# Reworking a minibinder against a Bacillota phage protein

The surface this binder covered, on a phage protein from Bacillota, was mostly helical and largely polar. Acidic side chains lay among lysines, asparagines and a glutamine, with tyrosine and methionine offering some less polar area. The binder, a 92-residue miniprotein, met this surface with its third and fourth helices.

Target sequence, possibly one domain of the full protein: MARQKKVTINEVEYTLQSVSPRWYFDLNDRYGMTGGKKNTAGYIDELFKNVVVEPSEIKMQGLNYFDEMDGGIALTEQLMKEAESFLRGGK

Starting binder: SYELTEEQKKVLNKIFKKYLGISFKEFEELFDKAIEKNPERFARLRRSNMKNFKRFFEEYEEAGGNEEHKKALLESQIESLKLVLKEIKKEQ

Computed backbone of the complex, before any changes:
């Protein structure tokens, strides 16, 4: 059964859902996060689309969700860190 | 702004017909109607969706012979498009 966690970043609530360890490590390999040529934007885009289940706008837009937001880079980094912490830490 | 090539439109049409049950042109027409009814929201969603298409084609090409990567990209794109289609249909 997939685990879920709610996090609040800058007054917006996100619902995260766990993925399998194989999926997560395959993602990292595909985008070069374990070494080689990194594609950070592709990594974040797929991470958000597969781990963030609410708001559904993120599943529709991925990384693009933050493109037109004030402070969008910082919000992107914060959500990525929350998602990674959730997947790695299990908390 | 990103523009699709004719080859890319043909590929998208195949994806739409196979996985979404409509042609790509029908999807575009539904989007146009949604924009007429709520321009600010759906113009923003269309810009985002075009960026998704750009990334999809770039990464699909970069994946080369990595069929698992291509499958993951396609699955992710299909799930995103299902949600987009649901939203633009609500405005009909």
């Amino acid at each position: 059964m997939a685990r879920q966690k709610k996090v609040t970043i800058n007054e917006v609530e996100y619902t995260l859902q766990s993925v399998s360890p194989r999926w997560y490590f395959d993602l990292n390999d595909r985008y070069g996060m374990t070494g080689g040529k990194k594609n950070t934007a592709g990594y974040i885009d797929e991470l958000f689309k597969n781990v963030v289940v609410e708001p559904s706008e993120i599943k529709m837009q991925g990384l693009n969700y933050f493109d037109e937001m004030d402070g969008g880079i910082a919000l992107t980094e914060q959500l990525m860190k929350e998602a990674e912490s959730f997947l790695r830490g299990g908390k | 702004s990103y523009e699709l090539t004719e080859e890319q439109k043909k590929v998208l049409n195949k994806i739409f017909k196979k996985y979404l049950g409509i042609s790509f042109k029908e999807f575009e027409e539904l989007f146009d109607k949604a924009i007429e009814k709520n321009p600010e929201r759906f113009a923003r969603l269309r810009r985002s969706n075009m960026k998704n298409f750009k990334r999809f084609f770039e990464e699909y090409e970069e994946a080369g012979g990595n069929e698992e990567h291509k499958k993951a990209l396609l699955e992710s794109q299909i799930e995103s498009l299902k949600l987009v289609l649901k939203e633009i249909k609500k405005e009909q």

None of these binders was made or assayed, so every structure and outcome is a prediction.

In the starting model, the binder's helix 3 ran from the target's Met60, Gln61 and Glu68 across to Asp45, Glu46 and Tyr31. Helix 4 reached from the target's Arg30 back to Met60. Each variant was built on the best design so far, called the parent, and compared with it.

## 1. N52Y

Grafting N52Y onto the parent left its predicted grip on the target about the same. Asn52, on helix 3, had hydrogen-bonded to the target's Lys49, Asn64 and Met60 backbone. Tyrosine instead bonded to Asp45 and the backbone of Gln61 and Gly62, and rested against Asp45, Lys49 and Gln61. One set of contacts apparently paid for the other, and the substitution was not kept.

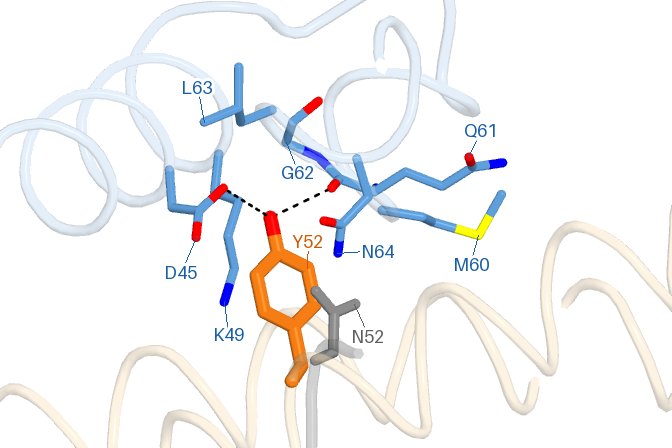
N52Y, with the old side chain in gray, the new one in orange, and target residues including Asp45, Lys49, Gln61 and Asn64 in blue. Dashes in these pictures mark polar contacts in a single prediction; the discussion ignores those that don't recur across predictions.

## 2. S48A+V84I

Adding S48A+V84I was predicted to make binding tighter, and this variant became the parent. On helix 3, Ala48 still sat against the target's Gln61, although the backbone hydrogen bond to Asn64 disappeared. On helix 4, Ile84 touched the target's Met60, as valine had. The binder's Arg44 also lost its salt bridge to the target's Glu68.

These contacts do not explain the gain. Alanine favors helices and isoleucine offers methionine more nonpolar surface, so either could have helped.

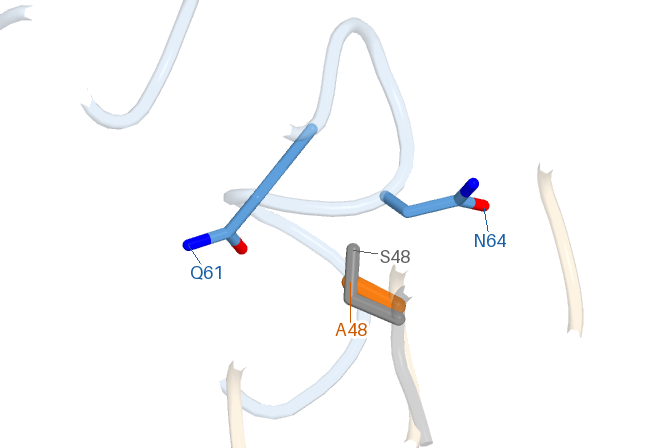
S48A beside the target's Gln61 and Asn64.

## 3. S76Y+L83Q

In terms of predicted binding, S76Y+L83Q was a large step backward, and the parent stayed. On helix 4, Ser76 had hydrogen-bonded to the target's Glu46, while Leu83 lay against its Lys59 and Met60. The variant could not be placed reliably on the target, so its contacts are unknown. Tyrosine may have been too bulky, or glutamine too polar to stand in for leucine.

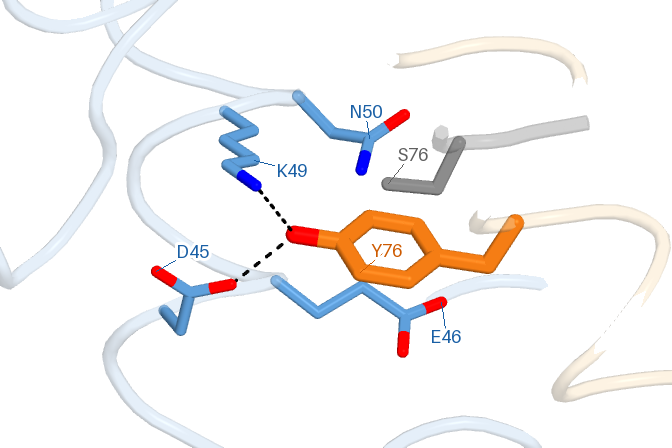
S76Y with the target's Asp45, Glu46, Lys49 and Asn50.

## 4. S80R

The S80R variant, modelled with the target, appeared to be a weaker binder and was dropped. Ser80, on helix 4, had hydrogen-bonded to the backbone of the target's Lys59. Arginine bonded to the Met60 backbone instead and leaned on Met60 and Lys49, bringing two positive charges together. The binder's Asn52 meanwhile lost its bonds to the target's Asn64 and Met60 backbone. Repulsion and the disturbed neighbor plausibly outweighed the added packing.

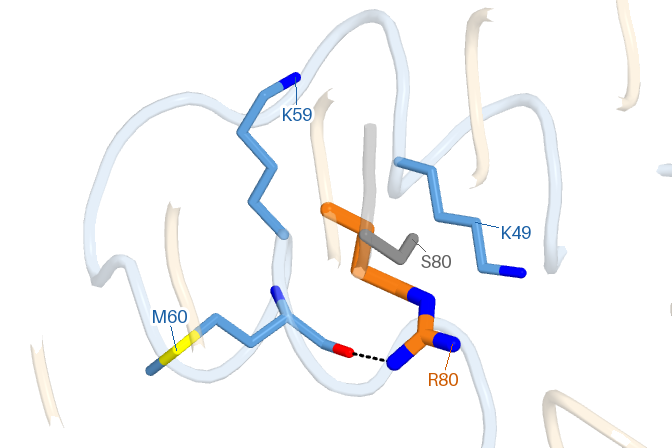
S80R among the target's Lys49, Lys59 and Met60.

## 5. A72V

A72V was computed to be unfavorable for binding, so alanine stayed. Ala72, on helix 4, had only grazed the target's Arg30, whereas valine packed against it. The extra contact does not account for the loss, though valine's poorer fit to a helical backbone might.

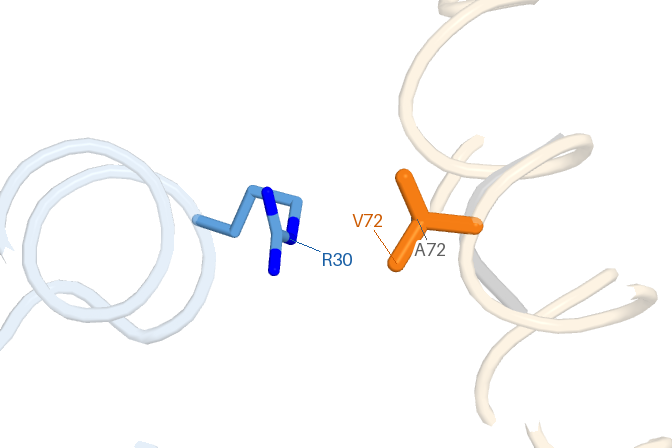
A72V next to the target's Arg30.

## 6. A48K+S80N

Putting A48K+S80N into the parent greatly loosened its predicted grip, and neither substitution was kept. Ala48 had nestled against the target's Gln61, and Ser80 had bonded to its Lys59 backbone. No trustworthy model of the new complex emerged. Both substitutions enlarged small interface residues, so crowding at either site is a reasonable guess.

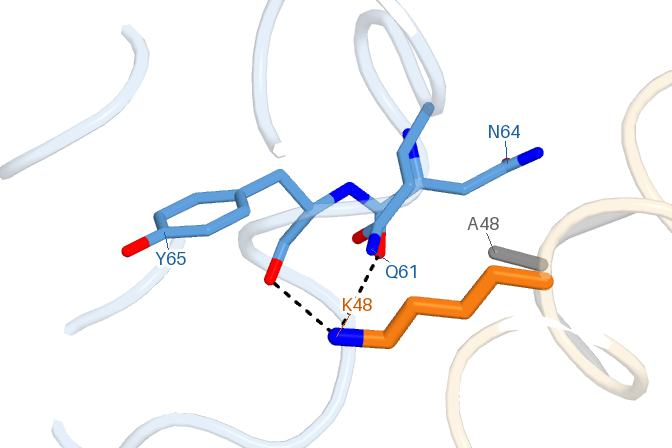
A48K with the target's Gln61, Asn64 and Tyr65.

## 7. R47I+I84V

With R47I+I84V added, binding was expected to be weaker, and the pair was discarded. Arg47, on helix 3, had formed a salt bridge with the target's Glu68, and isoleucine found no lasting contact in its place. Position 84 returned to its original valine and still touched the target's Met60. The missing charge pair is the more visible cause, but the smaller side chain at 84 may have contributed.

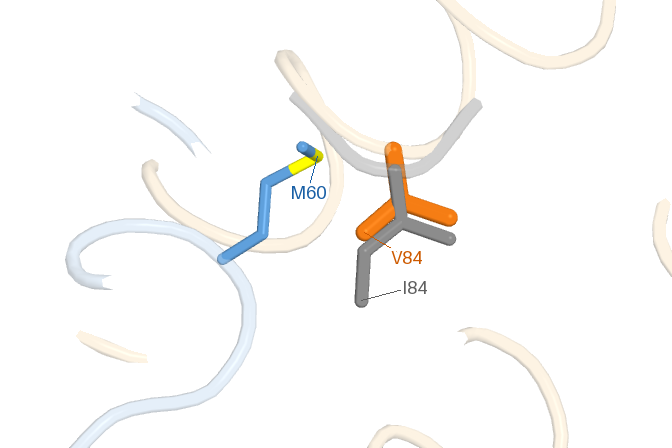
I84V beside the target's Met60.

## 8. R47A+E87H

For predicted binding, R47A+E87H was a step back from the parent, which stood. Alanine at 47 also gave up the salt bridge to the target's Glu68. On helix 4, His87 lay against the target's Met60, as glutamate had. Two setbacks now shared the loss of Arg47, which suggests that its bridge mattered, although neither variant changed that residue alone.

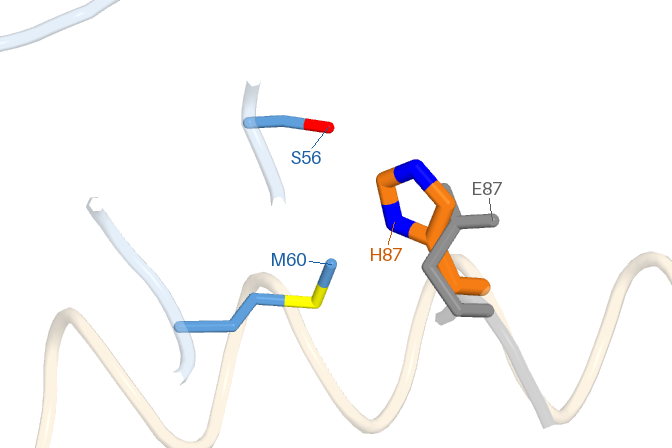
E87H with the target's Ser56 and Met60.

## 9. L45K

Modelled in the complex, the L45K variant looked like a far weaker binder and was set aside. Leu45, on helix 3, had packed against the target's Met60 and Gln61. Lysine traded that packing for a salt bridge with Glu57, while the binder's Arg41 lost its own bridge to that glutamate. Farther along, the binder's Arg55 lost its bridge to the target's Asp45.

A few contacts formed elsewhere, but they apparently could not compensate. Leucine's nonpolar cover over the methionine was probably worth more than a charge pair with an already partnered residue.

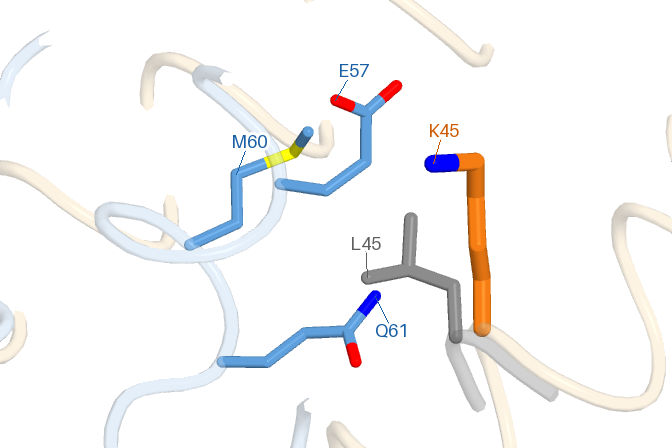
L45K among the target's Glu57, Met60 and Gln61.

## 10. A48F+L83F

A48F+L83F was predicted to be strongly unfavorable for binding and went no further. Ala48 had touched the target's Gln61, and Leu83 its Lys59 and Met60. With both replaced, the binder's position was too uncertain to read contacts from. One or both rings may have been too large, which would agree with the earlier variant carrying lysine at 48.

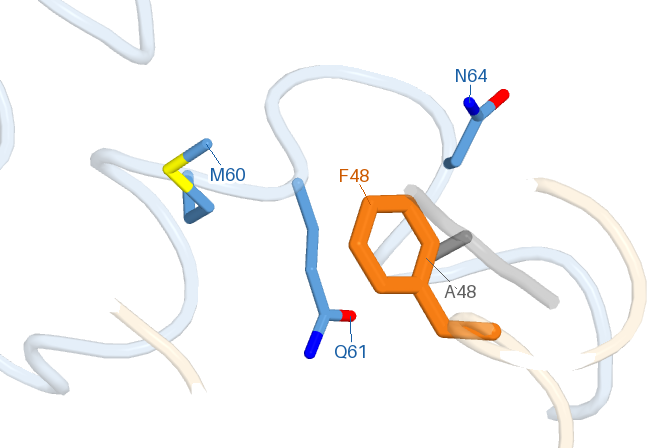
A48F with the target's Met60, Gln61 and Asn64.

## 11. S76T

Grafting S76T onto the parent improved its predicted grip, making this the new parent. Threonine preserved serine's hydrogen bond to the target's Glu46, added one to Asn50, and packed against Glu46 and Lys49. It has the same hydroxyl group plus one methyl, seemingly enough to fill a little space without sacrificing the polar contact.

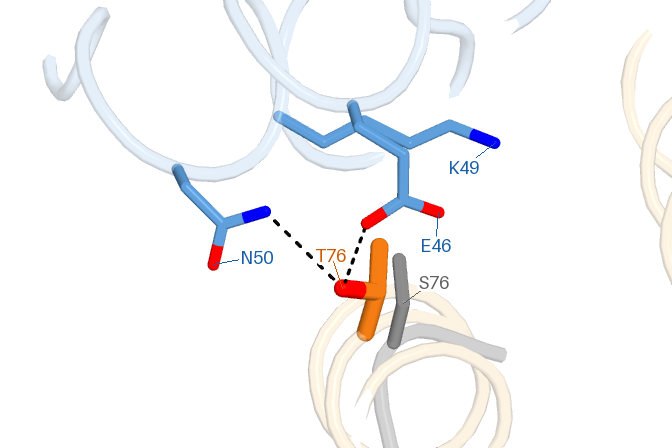
S76T among the target's Glu46, Lys49 and Asn50.

## 12. E87D

Adding E87D made essentially no difference to computed binding, so glutamate was retained. The shorter aspartate carried the same charge and still touched the target's Met60. Side-chain reach seemed to matter little at this end of helix 4.

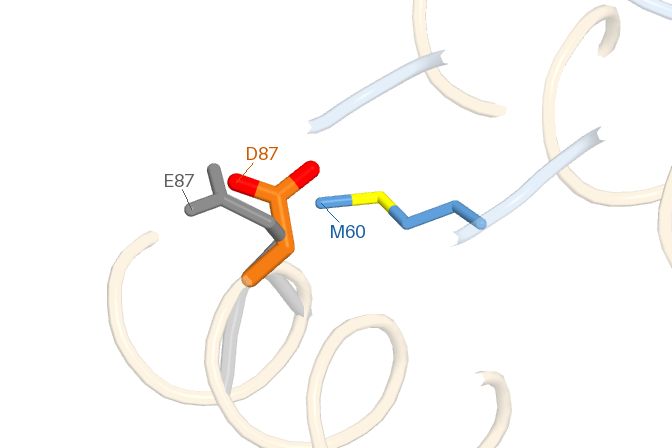
E87D next to the target's Met60.

## 13. R55L+S80K

In terms of modelled binding, R55L+S80K fell far behind the parent and was dropped. Arg55, on helix 3, had formed salt bridges with the target's Asp45 and Glu46 and a hydrogen bond with Tyr31. Leucine retained only packing against Asp45, and the binder's Glu59 also lost its bond to Tyr31.

Lys80 gave up serine's bond to the target's Lys59 backbone and lay against Met60 and Lys49, repeating the like-charge pairing seen with arginine. Either substitution could have done the damage.

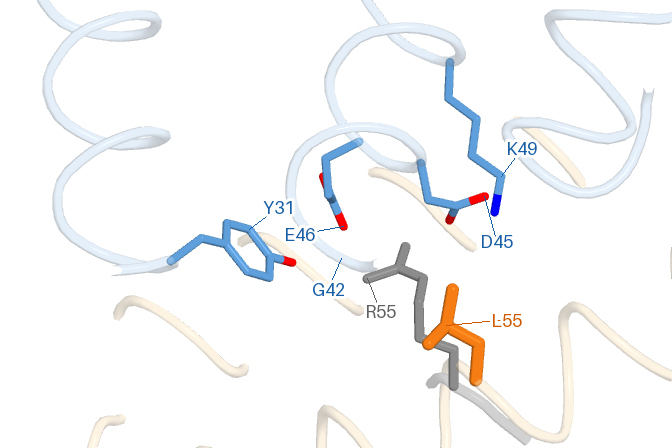
R55L with the target's Tyr31, Asp45, Glu46 and Lys49.

## 14. T76V

The T76V variant, modelled on the target, seemed a much weaker binder, and threonine stayed. Valine has nearly the same shape, with a methyl in place of the hydroxyl. It still packed against the target's Glu46 and Lys49 but could not hydrogen-bond to Glu46 or Asn50. The binder's Arg55 also lost its hold on the target's Glu46 and Tyr31. This clean comparison points to the hydroxyl, which may have helped position Glu46 for the arginine.

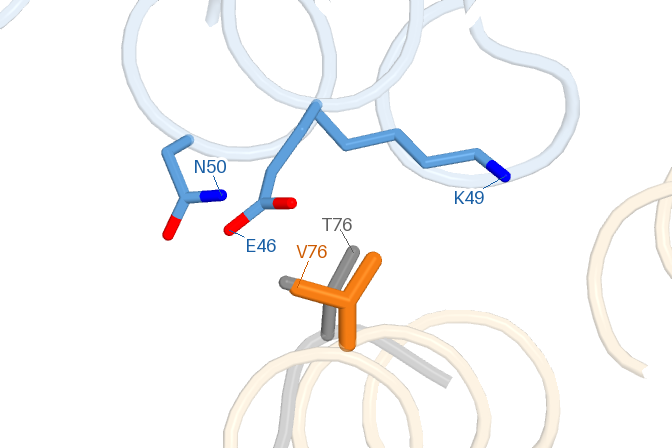
T76V among the target's Glu46, Lys49 and Asn50.

## 15. R47K+R55F

R47K+R55F was highly unfavorable for predicted binding and was not carried forward. Lys47 maintained the salt bridge to the target's Glu68. Phe55 rested on the target's Gly42 and Asp45 but made none of arginine's polar contacts, and the binder's Glu59 came away from the target's Tyr31. Position 55 is the likelier cause, since an uncharged ring is a poor partner for two carboxylates, though it was not changed alone.

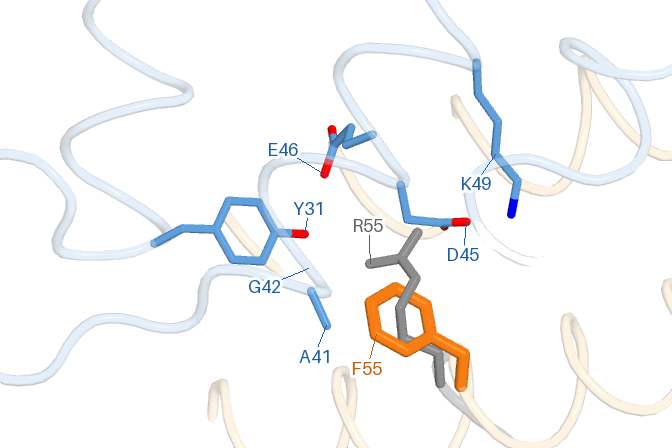
R55F with the target's Tyr31, Gly42, Asp45 and Glu46.

## 16. R41Y+R44K

Introducing R41Y+R44K strengthened the parent's predicted grip, and both helix 3 substitutions were kept. Tyr41 replaced arginine's salt bridge to the target's Glu57 with a hydrogen bond and packing against the same residue. Lys44 preserved the bond to the target's Tyr65 backbone and added one to Gln61. The gain came even though the binder's Glu87 now lay near the like-charged Glu57 of the target, and it cannot be assigned to either substitution alone.

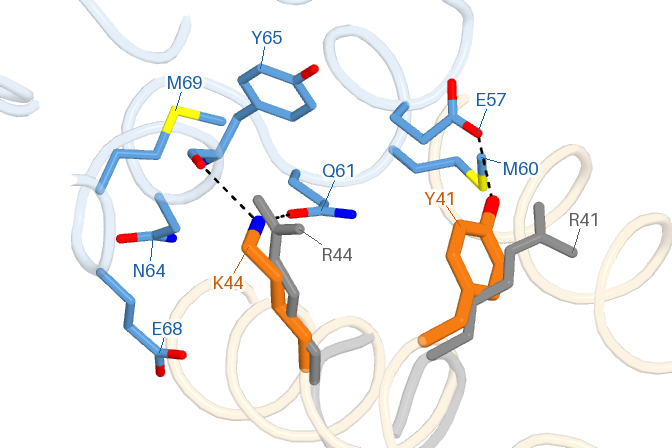
R41Y+R44K with target residues including Glu57, Gln61, Tyr65 and Glu68.

## What the target wants from a binder

The best design carried R41Y+R44K+S48A+S76T+V84I. It was predicted to bind far better than the starting binder, and its interface was modelled with confidence.

Final binder: SYELTEEQKKVLNKIFKKYLGISFKEFEELFDKAIEKNPEYFAKLRRANMKNFKRFFEEYEEAGGNEEHKKALLETQIESLKLILKEIKKEQ

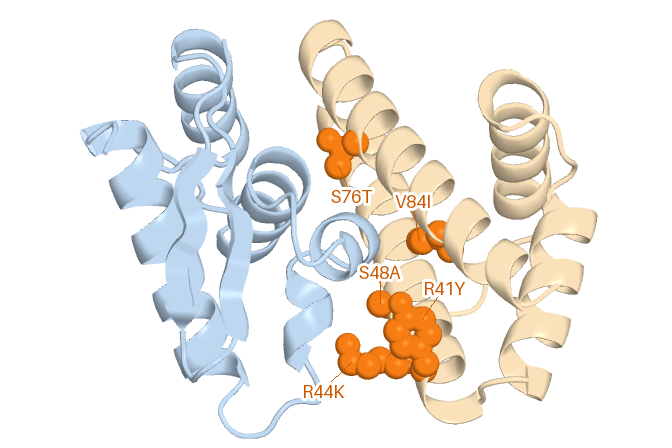
The whole final complex, with the target in pale blue, the binder in pale orange, and side chains that differ from the start as orange spheres.

Around the target's Tyr31, Asp45, Glu46 and Asn50, the predictions favored a polar network built from the binder's Arg55, Glu59 and a small hydroxyl-bearing residue at 76. The evidence was clearest at 76, where threonine beat serine and far outdid valine. Around the target's Met60, they favored nonpolar packing from the binder's Leu45, accompanied in the best design by Leu83 and Ile84.

Less directly, they supported a positive charge at binder position 47 for the target's Glu68, small residues at 48 and 80, and Tyr41 together with Lys44. The binder tolerated tyrosine at 52 and aspartate at 87 without benefit.

The predictions argued against lysine at 45, valine at 72 or 76, and a positive charge at 80 beside the target's Lys49. Judging from paired substitutions, they also disfavored bulky side chains at 48 or 76 and a hydrophobic replacement for Arg55.